Student: The target is a phage tail protein from Bradyrhizobium: MPVGEYVSPDGRLKFLVTCPDGDWTVGFDGFPWHTHGSILAELSGQDEISAVERFLADLIGNVSVIALTRISGELTSVWVTDDPQGALRDCRKYGQDDETVEFRLWNGTRVDI

The starting binder is a nanobody: EVQLVESGGGLVKPGGSLRLSCAASGFTISDYIMAWFRQAPGKEREFVSAIKTDGSTYYADSVKGRFTISRDNAKNSLYLQMNSLRAEDTAVYYCAAAPAGSPPYDQGGYSVWGQGTLVTVSS

Where do they meet?

Tutor: All structures and binding outcomes here are computed, not measured. Numbering runs sequentially along each chain, without an antibody scheme. The binder's CDR3 loop makes most of the contacts, covering the target's loop around Trp33, a strand bearing Ser77 and Trp79, and two helical patches, one at Ile39 and Leu43, the other from Ala87 to Tyr94.

Student: What happens with tyrosine in place of Pro103 and aspartate in place of Tyr105?

Tutor: The variant ranks far lower than the start. Originally, Pro103 rests against target Trp79, while Tyr105 lies against target Tyr94 and hydrogen-bonds to Glu99. Aspartate may be repelled there, but no reliable pose emerges to show it.

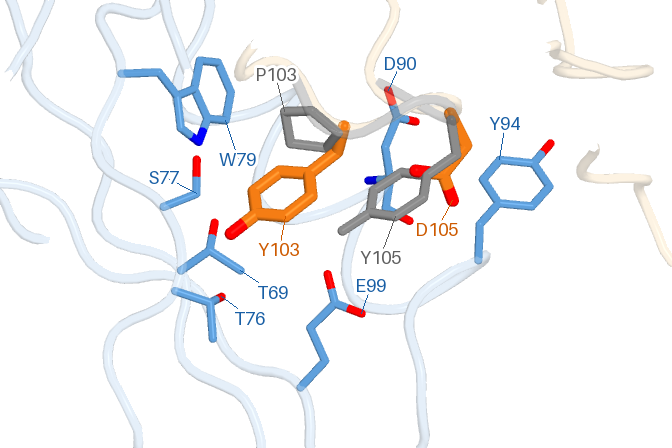
Tyrosine and aspartate (orange) in place of Pro103 and Tyr105 (gray), laid onto the earlier pose near target Trp79, Tyr94 and Glu99 (blue). Throughout, dashed lines are the polar contacts of just the one model drawn; a bond that most other predictions lack is treated as absent in the text.

Student: And histidine in place of Pro99, with isoleucine in place of Asp106?

Tutor: That is far inferior by the score. Pro99 normally touches target Trp33 and Thr35, and Asp106 touches target Ala87. The variant cannot be placed confidently, so neither mutation can be singled out.

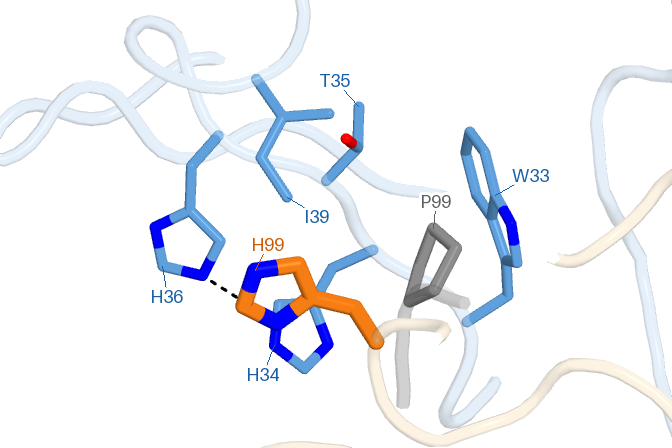
Histidine in place of Pro99, near target Trp33, His34 and Thr35.

Student: What about methionine in place of Asp106 and leucine in place of Ser111?

Tutor: The modelled interaction gets stronger, making this the current lead. Methionine removes a negative charge beside target Asp90 and extends its packing to Trp79, Asp90 and Cys91. Leucine offers target Leu43 a greasier partner. Either could contribute.

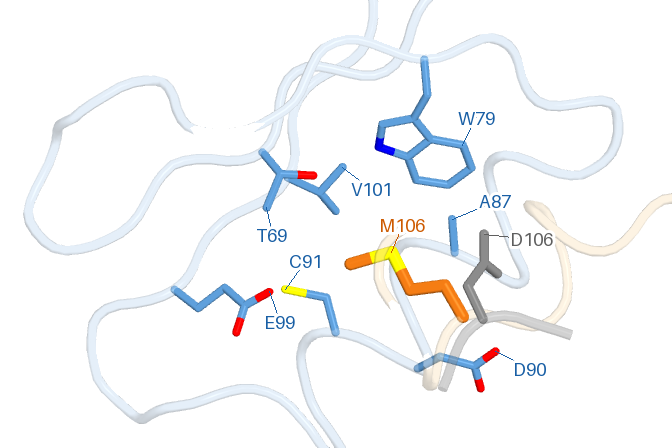
Methionine in place of Asp106, near target Trp79, Ala87, Asp90 and Cys91.

Student: On that lead, arginine in place of Tyr32 and threonine in place of Gly101?

Tutor: It ranks far lower, with no dependable pose. In the lead, Tyr32 touches target Ile39, and the Gly101 backbone hydrogen-bonds to target Ser77. Charge may suit the first spot poorly, and a side chain may crowd the second.

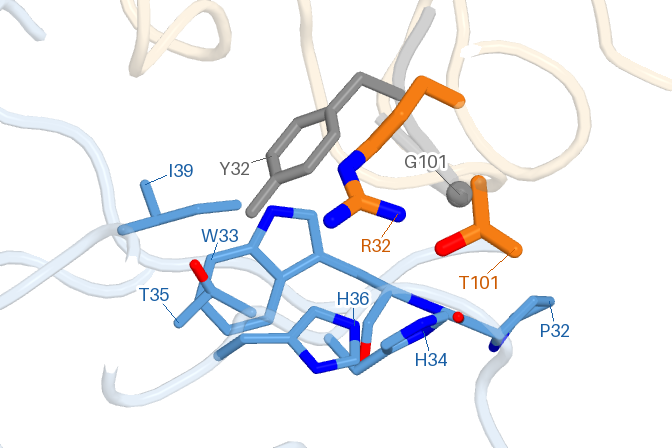
Arginine and threonine in place of Tyr32 and Gly101, near target Trp33, His36 and Ile39.

Student: Valine in place of Ser102 and asparagine in place of Tyr105?

Tutor: The modelled interaction gets weaker. Valine trades a hydrogen bond to target Trp33 for contact with Trp79. Asparagine still reaches target Tyr94, but lacks the ring's broad packing and its bond to Glu99.

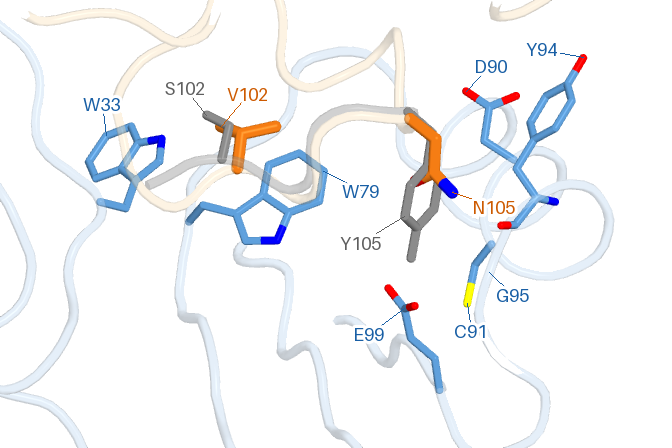
Valine and asparagine in place of Ser102 and Tyr105, near target Trp33, Trp79, Tyr94 and Glu99.

Student: How about glutamine in place of Gly109 and phenylalanine in place of Tyr110?

Tutor: This variant is far superior by the score and becomes the current lead. Glycine only grazes target Trp79, whereas glutamine lies against it. Position 110 has no lasting target contact either way, so glutamine is the likelier contributor, though phenylalanine could help shape the loop.

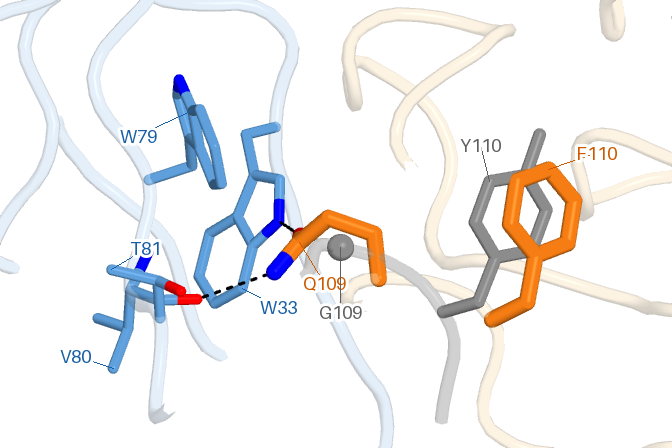
Glutamine and phenylalanine in place of Gly109 and Tyr110, with target Trp33, Trp79 and Val80.

Student: Then lysine in place of Gly108 and alanine in place of Gln109?

Tutor: The pair ranks much lower. Lysine reaches target Asp83, but alanine gives up most of the contact with Trp79, which fits the idea that glutamine's reach matters.

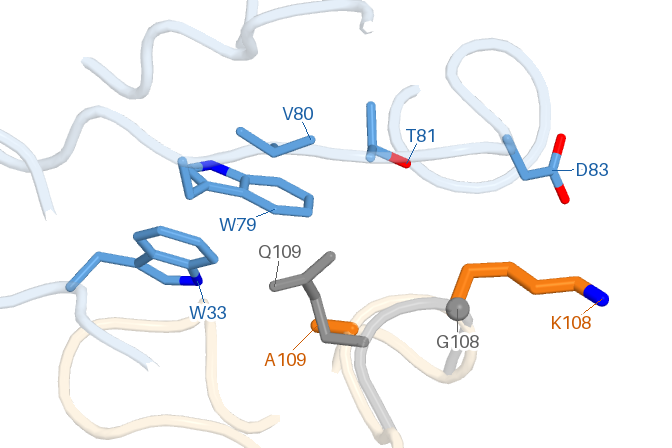
Lysine and alanine in place of Gly108 and Gln109, near target Trp79 and Asp83.

Student: Histidine in place of Ala100, with tyrosine in place of Gln107?

Tutor: By the score, that is inferior. Both positions keep their backbone hydrogen bonds, to target His34 and Asp90 respectively, and histidine adds packing against Pro32 and His34. Binder Val2 loses a bond to target Glu42, but the contacts offer no clear explanation.

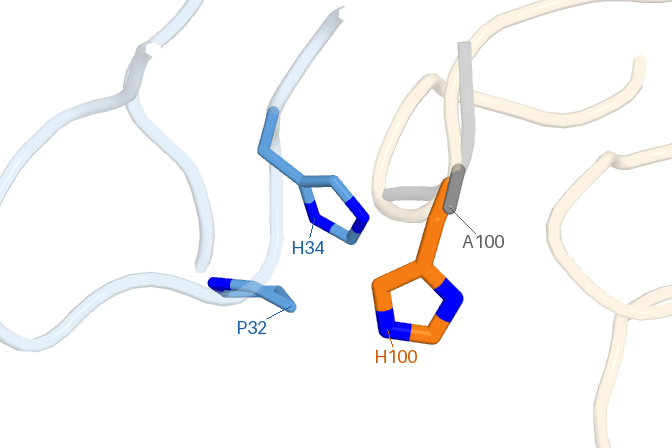
Histidine in place of Ala100, beside target Pro32 and His34.

Student: What do arginine in place of Ser102 and lysine in place of Leu111 do?

Tutor: The modelled interaction gets much weaker, and the pose shifts. Arginine lies against target Trp33 and Trp79 but lacks serine's hydrogen bond. Lysine abandons target Ile39 and Leu43, plausibly because that hydrophobic patch offers a charge nothing.

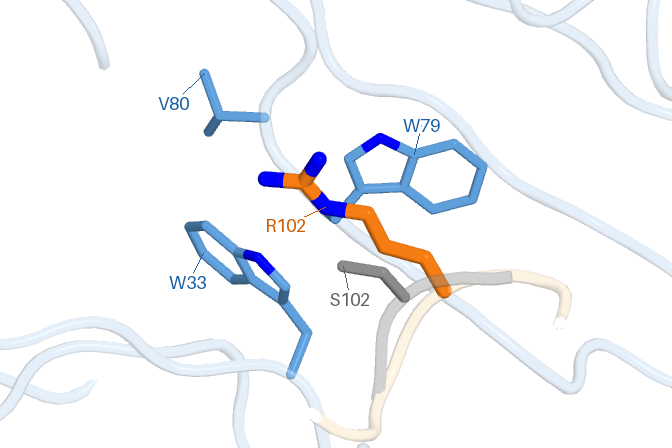
Arginine in place of Ser102, near target Trp33 and Trp79.

Student: Threonine in place of Pro99, valine in place of Gly101 and tyrosine in place of Met106?

Tutor: Together they rank far lower. Threonine and tyrosine gain hydrogen bonds to target His34 and Glu99, but valine loses the bond to Ser77. Binder Ala100, Ser102 and Pro103 also lose contacts, suggesting that this whole stretch is disturbed.

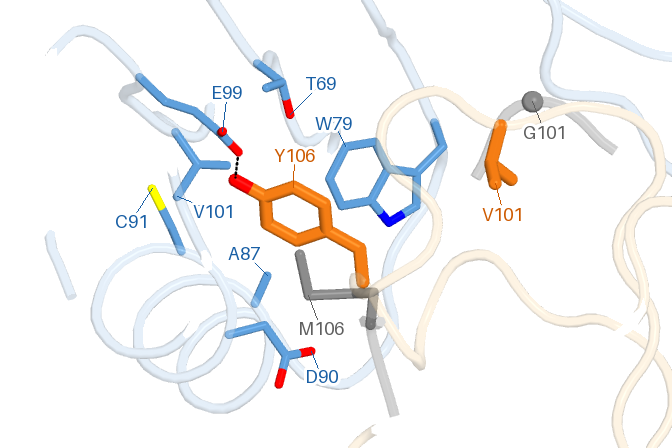
Valine and tyrosine in place of Gly101 and Met106, with target Trp79, Asp90 and Glu99.

Student: And lysine in place of both Ser102 and Leu111?

Tutor: It is far inferior by the score. Again the bond to target Trp33 and the packing against Ile39 and Leu43 disappear. Both variants with Lys111 also put a positive charge at 102, so the effects remain entangled.

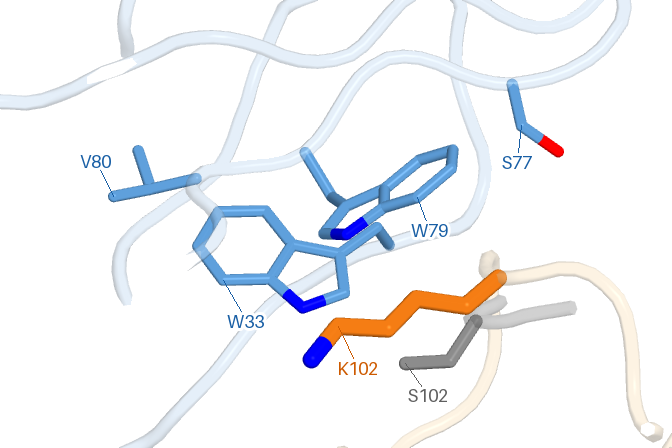
Lysine in place of Ser102, near target Trp33, Ser77 and Trp79.

Student: Proline in place of Gly101, phenylalanine in place of Gly108 and tyrosine in place of Leu111?

Tutor: This ranks far below the lead, and its pose is uncertain. Replacing two glycines may restrict the loop's shape, including the backbone that meets target Ser77. Tyrosine's effect cannot be separated.

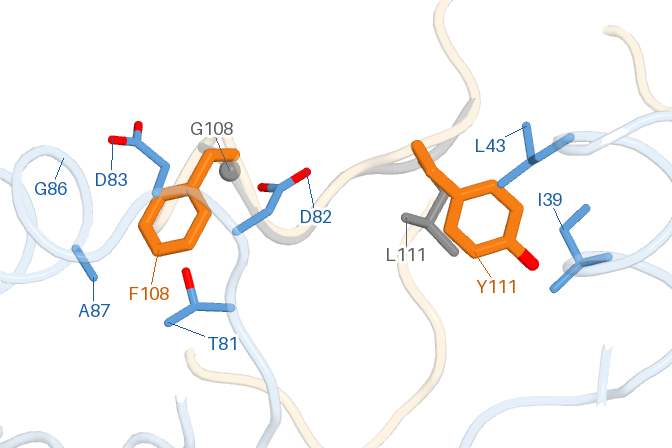
Phenylalanine and tyrosine in place of Gly108 and Leu111, laid onto the earlier pose near target Ile39, Leu43 and Asp83.

Student: What of glutamate in place of Tyr105 and tryptophan in place of Leu111?

Tutor: The modelled interaction becomes far weaker. Glutamate puts a like charge beside target Glu99, where tyrosine makes a hydrogen bond, and binder Phe47 loses hold of target Tyr94. Tryptophan keeps target Leu43 but exchanges Ile39 for Trp33 and Thr35.

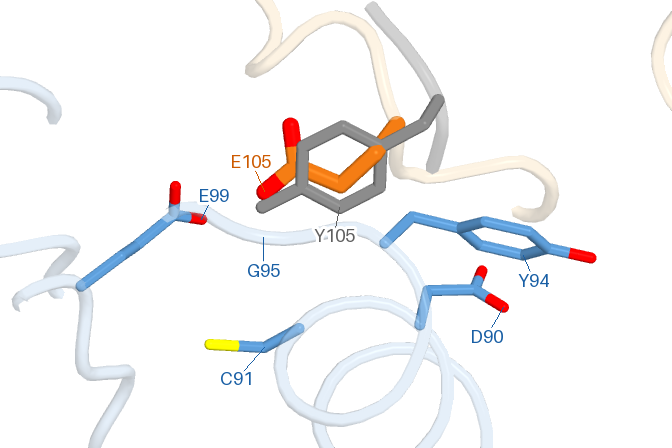
Glutamate in place of Tyr105, near target Asp90, Tyr94 and Glu99.

Student: Aspartate in place of Met106, phenylalanine in place of Leu111 and isoleucine in place of Val112?

Tutor: That ranks higher and is now the current lead. Phenylalanine may fill the patch at target Ile39 and Leu43 better. Yet aspartate restores the like charge near target Asp90, and isoleucine loses valine's contact with Ile39, so the contacts do not readily explain the gain.

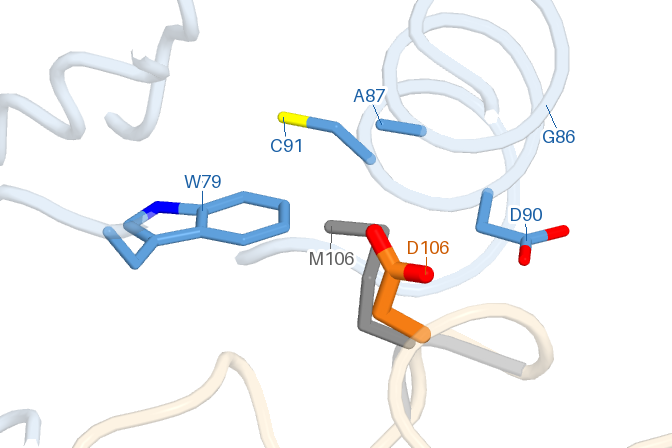
Aspartate in place of Met106, near target Trp79, Ala87 and Asp90.

Student: Methionine in place of Phe27, with phenylalanine in place of Asp106?

Tutor: The ranking is essentially unchanged. Neither residue at 27 steadily touches the target. Phenylalanine adds packing against target Asp83, Gly86 and Asp90, perhaps offset by binder Gln107 losing its bond to Asp90.

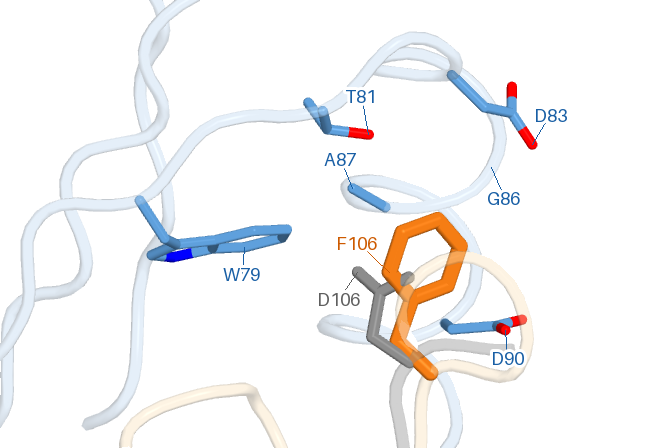
Phenylalanine in place of Asp106, near target Trp79, Asp83, Ala87 and Asp90.

Student: And methionine in place of both Pro99 and Asp106?

Tutor: It is about level by the score, so the lead stays. Met99 moves from target Trp33 to His34, His36 and Ile39, and Met106 removes the like charge. However, binder Ala100 and Gln109 lose hydrogen bonds, which may cancel any benefit.

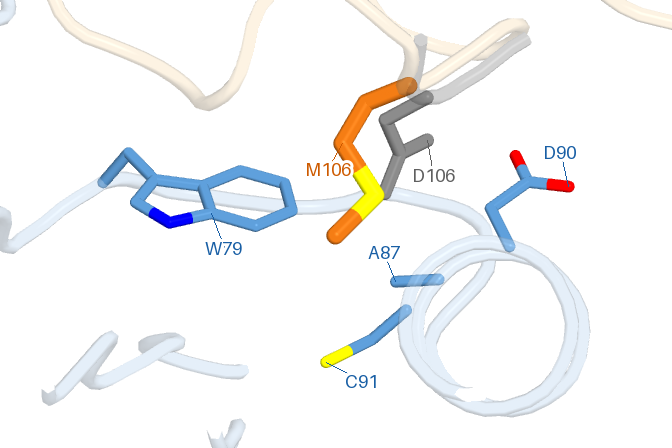
Methionine in place of Asp106, beside target Trp79, Ala87 and Cys91.

Student: Glutamate in place of Gly101 and alanine in place of Tyr105?

Tutor: The modelled interaction gets much weaker, with no trustworthy pose. Alanine removes the ring that meets target Tyr94, while glutamate may disrupt the backbone's approach to target Ser77.

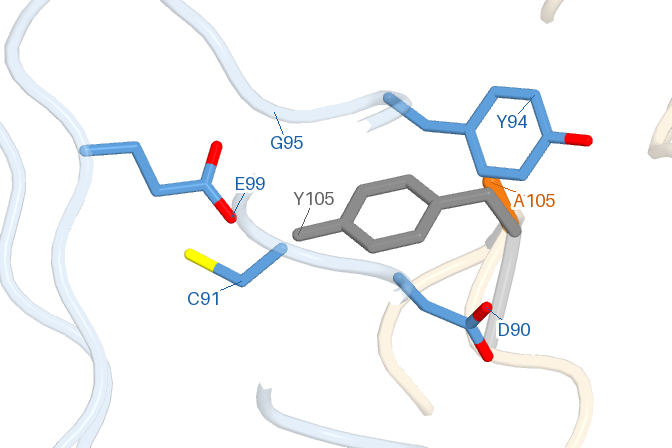
Alanine in place of Tyr105, near target Asp90, Tyr94 and Glu99.

Student: Which variant ranks highest overall?

Tutor: The lead carrying Gln109, Phe110, Phe111 and Ile112, with Asp106 as in the start. It ranks far above the starting binder, and its predicted interface is confident. Its sequence is: EVQLVESGGGLVKPGGSLRLSCAASGFTISDYIMAWFRQAPGKEREFVSAIKTDGSTYYADSVKGRFTISRDNAKNSLYLQMNSLRAEDTAVYYCAAAPAGSPPYDQGQFFIWGQGTLVTVSS

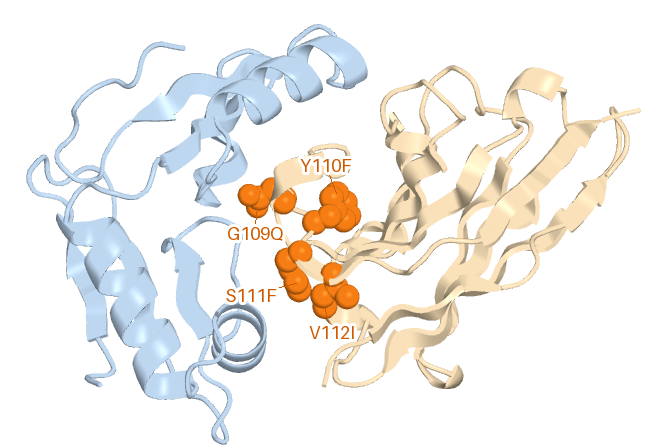
The final complex, with the target pale blue, the binder pale orange and side chains that differ from the start as orange spheres.

Student: So what does this target want from a binder?

Tutor: The predictions favor tyrosine at binder position 105, packing around target Tyr94 and bonding to Glu99. They favor glutamine at 109, which in the final design lies against target Trp79 and hydrogen-bonds to Trp33 and the Val80 backbone. At 111, they favor phenylalanine or leucine against target Ile39 and Leu43. Binder Ala100, Gly101 and Ser102 seem best kept small, preserving bonds to target His34, Ser77 and Trp33. Position 106 appears more tolerant, accepting aspartate, methionine or phenylalanine.

The predictions disfavor replacing Gly101, small or acidic residues at 105, and positive charges at 102 and 111. Since every variant combines mutations, each of these preferences is an inference.